A tryptophan on one of the target's helices marked the binding site, alongside a patch of leucines bordered by charged and polar residues. The target was an AraC family transcriptional regulator from Pseudomonas, possibly a single domain of the full protein, and the binder was a 91-residue minibinder. All structures and effects described here were computed, and none rests on a binding measurement.

Target sequence: MALIQQNAIKAACAIETQKKTTGGLSPWRETLVKQLILDHLDDPLEVTELARACALSRSHFSRAFKCSIGVSPQDWIRLQRIARAKHLIQNTDMTLTQISLECGFCDQAHFSHIFTRSEGITPFAWRCRTVRSLPPLTIKRSQPSPAPTAAHITA

Starting binder sequence: SPSRWSLFENMKVFFRGKGFSEAAEELFEFFVRVREELREEEGEDEEGEERVYREVLRRMKRKMKEYGDPEARLLYEVLREMFEDYVEARR

The predicted pose of the binder on its target:
């Protein structure tokens, strides 16, 4: 009973939104383009190709995408690739070279540059912070102590 | 593949991204089957492809009305709009 009523409300909202969307992506275009991006993160993704899939000019697509999603297509793709890279770093033993290719970067240097701009540190440093290849008893001390050995931990 | 951005592949992507009713799923299966049958008869050029889509969408509309299902109607309307926008963009 309540589920059927909620489905009817969702359907009515979707239809009304579709008819009122004049500055953003129509519902089918938004659904399609998000799915295409997520399905193809490991491939080159060109904004012109995404626009063509939506049957829009590149300039119209870019404006509509930003209106609906809140960021440019290029920024959204970058965010998804970085999120996937973080997931792979945390959950697999893949090398950073393998991760860069799996996430659609042309090489590890490009990946590291983009990742660092997004996260503030390199992918290598980010992995070390989250996983730490530790000997059993290696303990980091933050500062500030009379202890003389603060420089042994950088990668 | 060379066809990852084709109209038909995009229609399949849209369909997979939604949780459609059983009636809408049957309607999509009908669409796929009839499209394939007509493609074998019409040849592979752009004009043949457009004739195929126009005819399969016409049959799909009739079958969609037999279901009386809101999601089947939504599916039909989306696929028709995708086709029409695709044709308009190629001109």
């Amino acid at each position: 009973m309540a589920l059927i009523q909620q489905n009817a409300i969702k359907a009515a909202c979707a239809i009304e939104t579709q008819k009122k969307t004049t500055g953003g992506l129509s519902p089918w275009r938004e659904t399609l383009v998000k799915q295409l991006i997520l399905d193809h993160l490991d491939d080159p993704l060109e904004v012109t190709e995404l626009a063509r899939a939506c049957a829009l000019s590149r300039s119209h697509f870019s404006r509509a995408f930003k209106c609906s999603i809140g960021v440019s297509p290029q920024d959204w793709i970058r965010l998804q690739r970085i999120a996937r890279a973080k997931h792979l770093i945390q959950n697999t033993d893949m090398t950073l070279t393998q991760i860069s290719l799996e996430c659609g970067f042309c090489d590890q240097a490009h990946f590291s540059h983009i990742f660092t701009r997004s996260e503030g540190i390199t992918p290598f440093a980010w992995r070390c912070r989250t996983v730490r290849s530790l000997p059993p008893l290696t303990i980091k001390r933050s500062q500030p102590s009379p202890a003389p050995t603060a420089a042994h931990i950088t990668a | 593949s060379p066809s990852r951005w084709s109209l038909f592949e995009n229609m399949k992507v849209f369909f997979r991204g939604k949780g459609f009713s059983e009636a809408a799923e049957e309607l999509f299966e009908f669409f796929v089957r009839v499209r394939e049958e007509l493609r074998e008869e019409e040849g592979e050029d752009e004009e043949g492809e457009e004739r195929v889509y126009r005819e399969v969408l016409r049959r799909m509309k009739r079958k969609m009305k037999e279901y009386g299902d809101p999601e089947a109607r939504l599916l039909y309307e989306v696929l028709r709009e995708m086709f029409e926008d695709y044709v308009e963009a190629r001109r």

In the starting model, binder residues F14 in helix 1 and V78 and M82 in helix 4 lay against the target tryptophan, W28. Binder N10 and V13 covered target L32, while R4 and W5, in the binder's N-terminal loop, reached the region around target E49. Each variant carried one substitution in the binder and was compared with the parent sequence, meaning the best design up to that point.

The first variant, D85Y, replaced an aspartate in helix 4 that formed a salt bridge with target R29. It was predicted to impair binding severely. The model no longer placed the binder on the target with confidence, so no contacts could be assigned to the tyrosine. The substitution removed a charge and added a large ring at once, and the ring may have been too bulky for this part of the interface. The starting design remained the parent sequence.

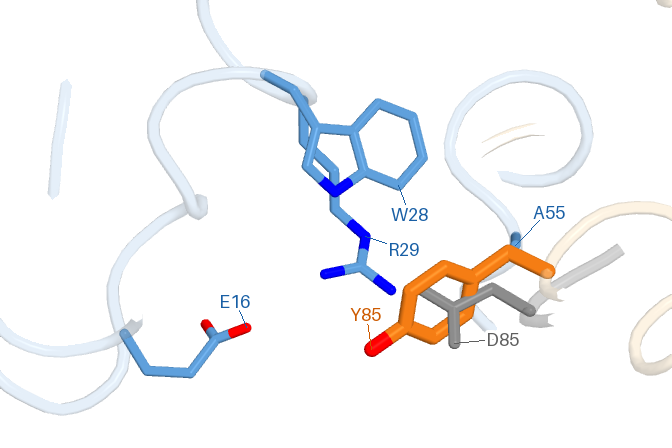
Binder substitution D85Y near target E16, W28, R29 and A55, with the old side chain in gray, the new one in orange and target residues in blue. Each close-up shows one of several predicted models, with close polar atoms joined by dashes; some don't hold up in repeat predictions, and the text doesn't count them.

L74E put a negative charge in helix 4, in place of a leucine that had no consistent contact with the target. This variant was a better predicted binder and became the parent sequence. The glutamate made no consistent contact either, leaving the gain unexplained by the interface. An indirect effect on the helix or its surroundings was possible.

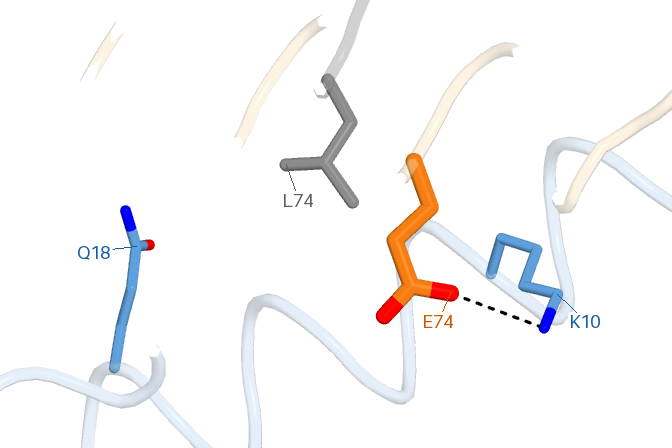
Position 74 of the binder in L74E, shown with target K10 and Q18.

R4D reversed the charge of a loop arginine that donated a hydrogen bond to the backbone of target P44 and formed a salt bridge with target E49. The substitution was expected to hurt binding and was not kept. The aspartate had no lasting contact with the target. Its short, acidic side chain could not donate the same hydrogen bond and was probably a poor neighbor for E49.

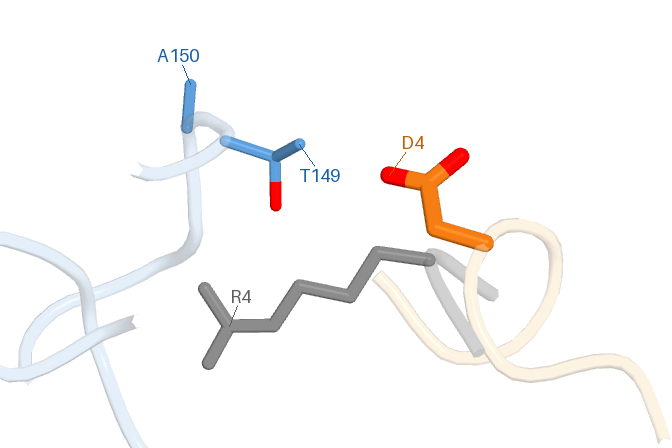
R4D with target T149 and A150, the old binder superimposed on the new pose.

In W5Q, glutamine replaced the loop tryptophan that rested on target L36, H40, E49 and L50. The variant was predicted to bind worse, and the parent sequence was retained. Glutamine only grazed target L36 and H40, and the binder shifted. Binder P2 now met target L45, and binder S3 lay against target E49 and hydrogen-bonded to it through the backbone, but binder R4 lost its salt bridge to E49. These new contacts apparently could not replace a broad ring on a largely nonpolar patch.

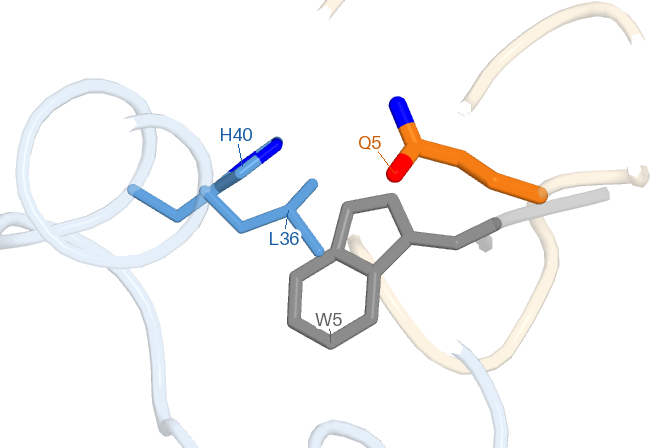
W5Q with target L36 and H40, the old binder superimposed on the new pose.

E74D shortened the recently introduced glutamate by one methylene group, at a position still without a regular target contact. The result was a much poorer predicted binder, and E74 stayed. The aspartate also made no regular contact, but the pose moved: binder W5 gained target A53, while binder V13 lost target Q35 and binder V78 lost target W28. Negative charge alone therefore did not account for the benefit of glutamate. Aspartate favors helices less than glutamate or leucine does and may have disturbed helix 4, although the contacts did not establish a cause.

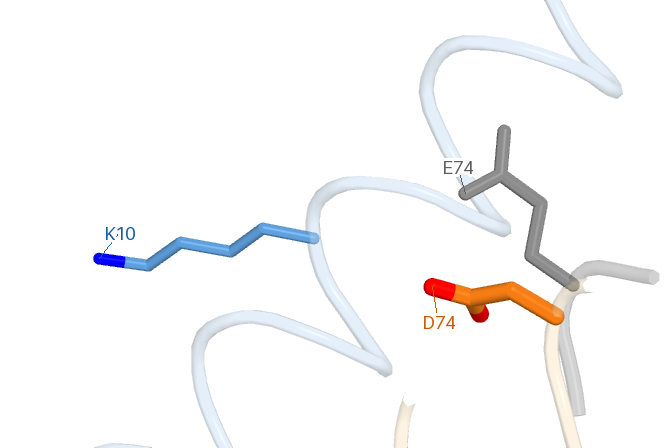
E74D in binder helix 4, shown with target K10.

R4Q placed a neutral, polar side chain where arginine engaged target E49 and the backbone of target P44. It was predicted to impair binding and was not carried forward. Glutamine held no stable contact, although binder P2 came to rest on target E49. Since a neutral residue also fell short of arginine, charge repulsion was unlikely to be the whole explanation for R4D. The position appeared to need the reach and positive charge of arginine.

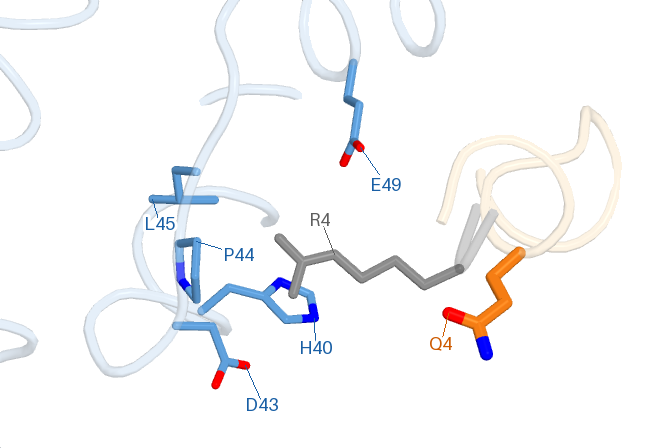
R4Q shown with target H40, D43, P44, L45 and E49.

G68F introduced an aromatic ring at a loop glycine that had no persistent contact with the target. The variant was predicted to bind far worse and was set aside. No reliable arrangement of the complex emerged, so contacts offered no explanation. Glycine can adopt backbone angles that are unfavorable for other residues, and the loop leading into helix 4 may have depended on that freedom.

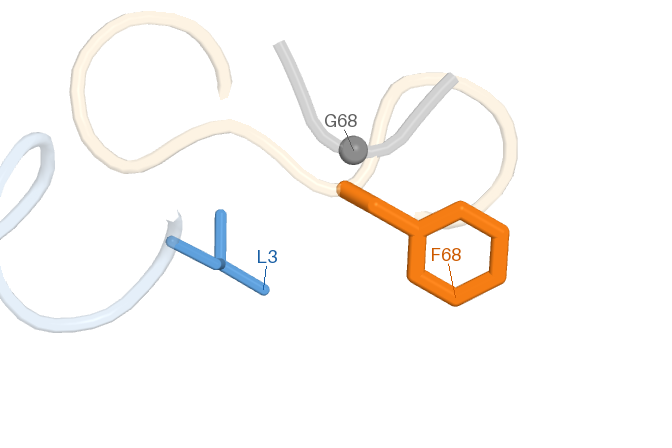
G68F with target L3, the variant superimposed on the earlier design's pose.

F14P exchanged the helix 1 phenylalanine that packed against target W28 and T31 for proline. This substitution was expected to hurt binding greatly, and the parent sequence stood. The binder's position on the target became uncertain. Proline removed the aromatic surface facing W28, and it also lacks the backbone amide hydrogen that a helix uses for hydrogen bonding. Either change could have been responsible.

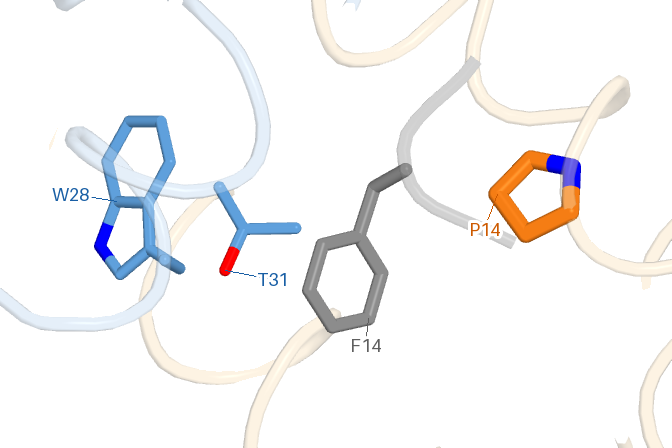
F14P with target W28 and T31, the variant superimposed on the earlier design's pose.

W5Y offered a smaller aromatic ring in place of the tryptophan on target L36, H40, E49 and L50. It was a poorer predicted binder and was not adopted. Tyrosine kept target L36 and E49 and reached A53, but lost H40 and L50. Next to it, binder R4 switched its salt bridge from target E49 to D43. Together with W5Q, this suggested that aromatic character was not enough, and that the patch suited the full width of the tryptophan ring system.

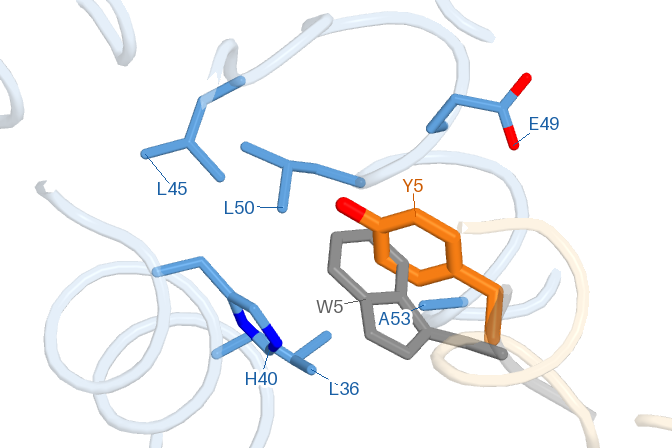
W5Y shown with target L36, H40, L45, E49, L50 and A53.

R73Y changed an arginine in helix 4 that did not regularly touch the target. Predicted binding was essentially unchanged, and the parent sequence kept its arginine. The tyrosine did pack against target A8, I9 and A12, near the N-terminus and outside the main site. Those contacts may have been too peripheral to matter, and they showed that added contact need not bring a predicted gain.

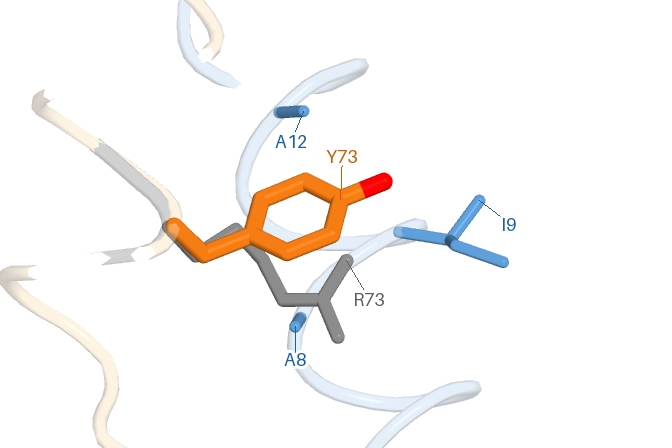
R73Y with target A8, I9 and A12, the old binder superimposed on the new pose.

In M82F, phenylalanine took the place of the helix 4 methionine that lay against target W28. Binding was predicted to be strongly impaired, so M82 was retained. The model gave no dependable placement for this variant. Both residues are hydrophobic, which pointed to shape as the likely problem: a flexible, unbranched methionine can mold itself around a tryptophan where a rigid ring may not fit.

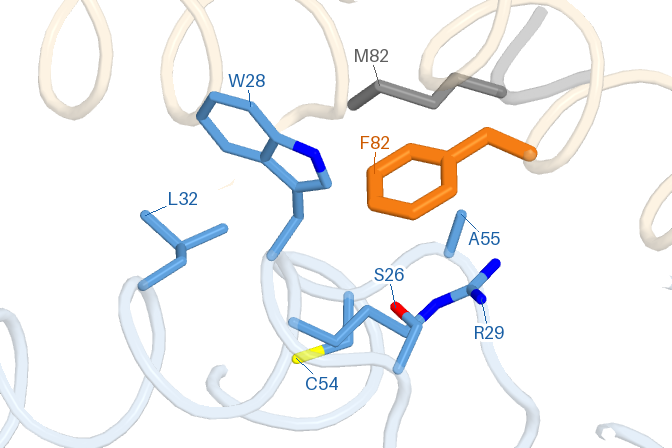
M82F shown with target S26, W28, R29, L32, C54 and A55.

D85A trimmed the aspartate at position 85 to a methyl group. In the parent sequence of that stage, the aspartate packed against and hydrogen-bonded to target W28, in addition to its salt bridge with target R29. The substitution was predicted to improve binding and joined L74E in the new parent sequence. Alanine kept only the packing against W28, while binder W5 gained a hydrogen bond to target H40. The salt bridge was thus dispensable, and the result with D85Y more likely reflected bulk than loss of charge. A small, helix-favoring residue may have let helix 4 sit comfortably against W28 without the cost of stripping water from a carboxylate.

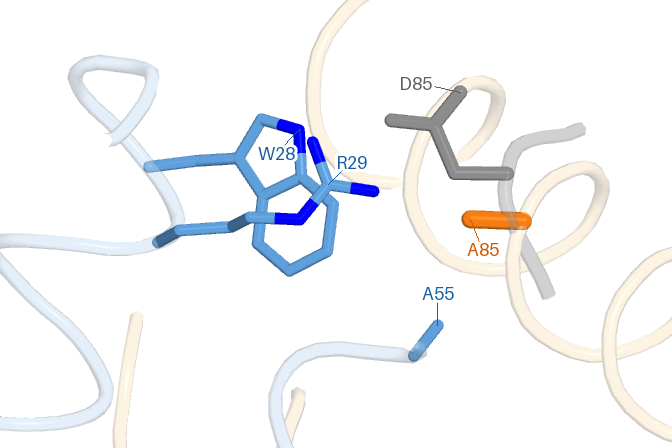
D85A shown with target W28, R29 and A55.

F14Y added a hydroxyl group to the ring that contacted target W28 and T31. The variant was predicted to bind about as well as the parent sequence and did not replace it. Tyrosine preserved both contacts, although binder S3 lost its contact with target R52. In light of F14P, the position seemed to suit an aromatic residue compatible with the helix, with room for a hydroxyl but no evident use for one.

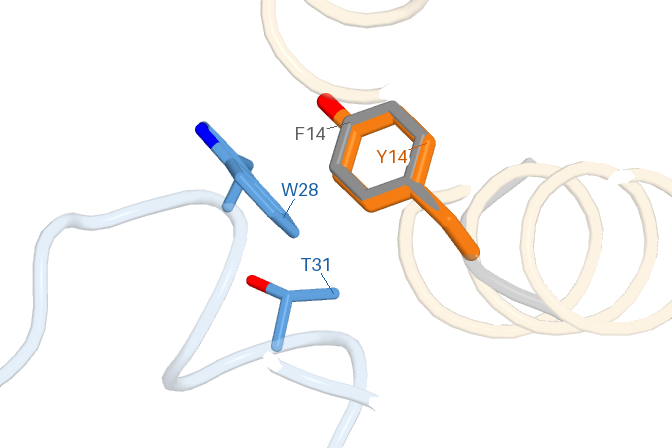
F14Y shown with target W28 and T31.

N10P substituted proline for the helix 1 asparagine that rested on target L32. It was expected to hurt binding and was discarded. Proline still touched target L32 and also reached A53, but binder W5 lost its hydrogen bond to target H40. The constrained backbone may have altered the early part of helix 1 and, with it, the placement of the preceding loop.

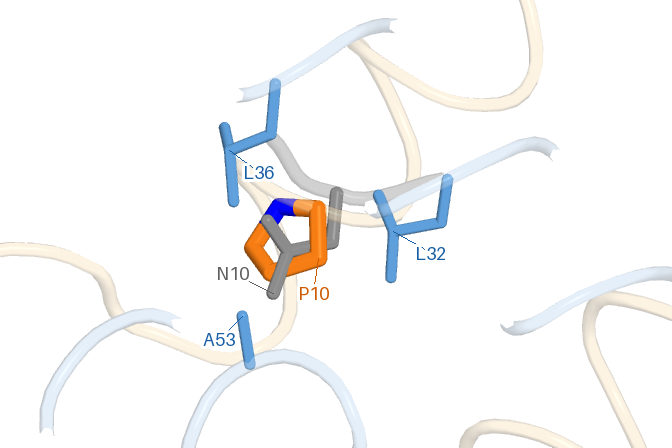
N10P shown with target L32, L36 and A53.

V13I added one carbon to the helix 1 valine that packed against target L32, Q35 and L36. This variant was predicted to bind worse, and valine stayed. Isoleucine touched the same target residues, so the contacts did not explain the difference. Valine may already have filled the available space, leaving the extra methyl group to crowd the interface.

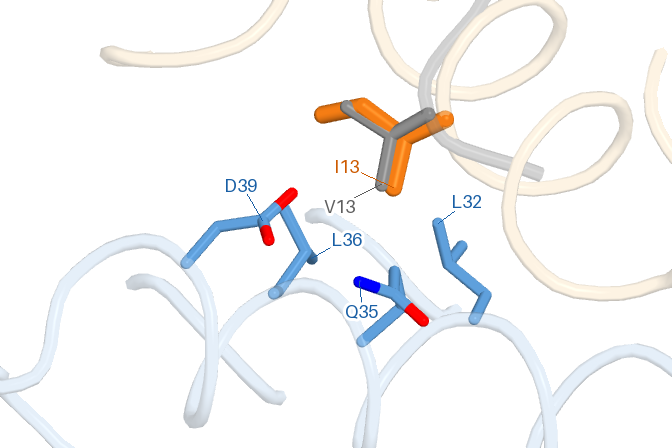
V13I shown with target L32, Q35, L36 and D39.

S3P placed proline in the N-terminal loop, where serine lay against target R52. The variant was a better predicted binder and became the parent sequence, now S3P+L74E+D85A. Proline kept the contact with R52, so no new partner accounted for the gain. Unlike the prolines tried at positions 10 and 14, this one lay outside a helix, and it may have stiffened the loop in a shape that presented binder R4 and W5 to the target.

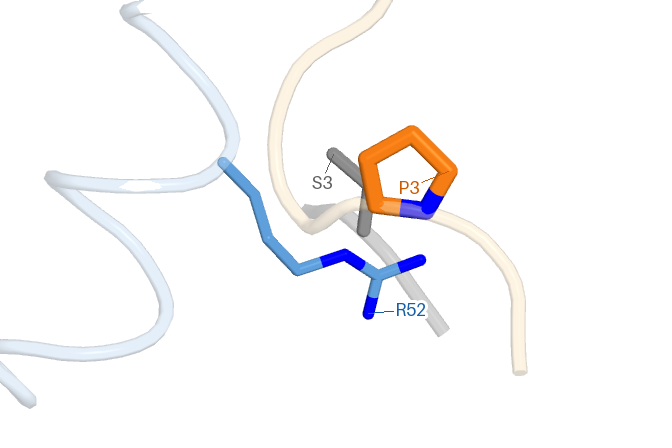
S3P shown with target R52.

R4A removed most of the loop arginine, which by then formed salt bridges with target D43 and E49, packed against E49 and hydrogen-bonded to the backbone of target P44. The variant was a far poorer predicted binder and was not retained. Alanine merely brushed target A53. Binder W5 also lost its hydrogen bond to target H40 and its packing against H40 and L45. Arginine therefore appeared both to engage the acidic edge of the site and to help seat the adjacent tryptophan, consistent with the losses predicted for R4D and R4Q.

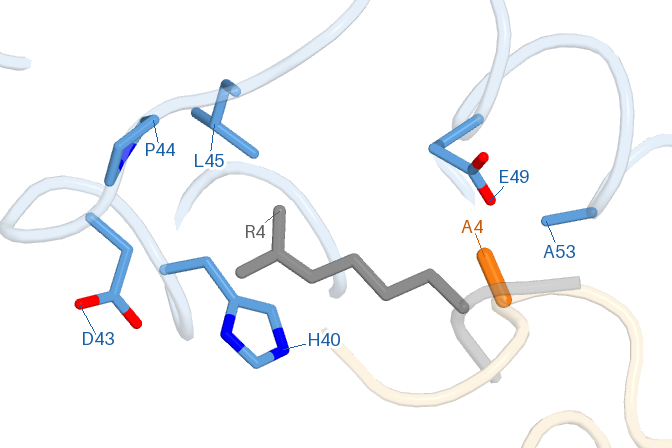
R4A shown with target H40, D43, P44, L45, E49 and A53.

R16N replaced a helix 1 arginine that formed a salt bridge with target D39. It was expected neither to help nor to hurt appreciably, and the parent sequence was unchanged. Asparagine made no sustained contact with the target. The lost salt bridge probably contributed little, as is common for ion pairs exposed to water at the rim of an interface.

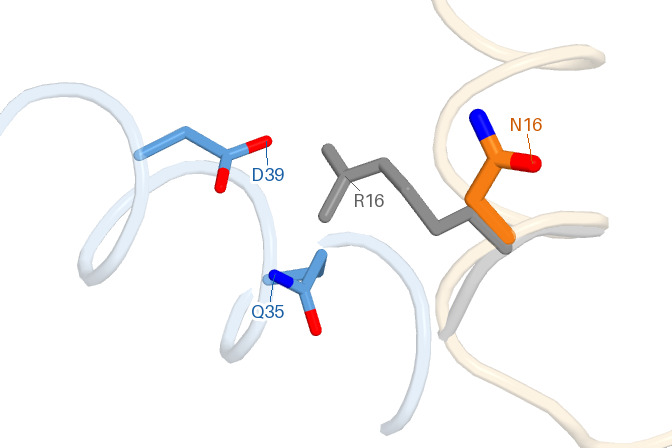
R16N shown with target Q35 and D39.

The best design overall was S3P+L74E+D85A. It was predicted to bind far better than the starting design, and its interface was modelled with confidence.

Final binder sequence: SPPRWSLFENMKVFFRGKGFSEAAEELFEFFVRVREELREEEGEDEEGEERVYREVLRRMKRKMKEYGDPEARELYEVLREMFEAYVEARR

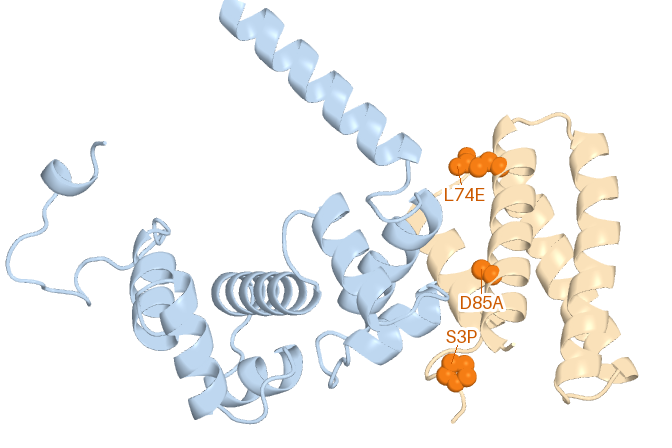
The whole final complex, with the target in pale blue, the binder in pale orange and the side chains that differ from the start as orange spheres.

Taken together, the predictions favored a binder that held two regions of this target. At the first, binder R4 supplied a long, positive side chain for target D43, E49 and the P44 backbone, while binder W5 spread over target L36, H40, L45, E49, L50 and A53 and hydrogen-bonded to H40. Proline was preferred to serine just before them, at binder position 3, against target R52. At the second, target W28 was best met by a closely fitted nonpolar surface: phenylalanine or tyrosine at binder position 14, flexible methionine at 82 and small alanine at 85, together with V78, which was not varied. Between these regions, binder N10 and a compact valine at 13 covered target L32. Glutamate was the preferred residue of those tried at binder position 74, despite making no steady contact.

The predictions disfavored smaller residues at binder positions 4 and 5, added bulk at 13, aromatic rings at 82 and 85, proline in helix 1, aspartate at 74 and phenylalanine in place of the loop glycine at 68. Salt bridges to target R29 and D39 appeared dispensable, and extra packing near the target's N-terminus brought no predicted benefit.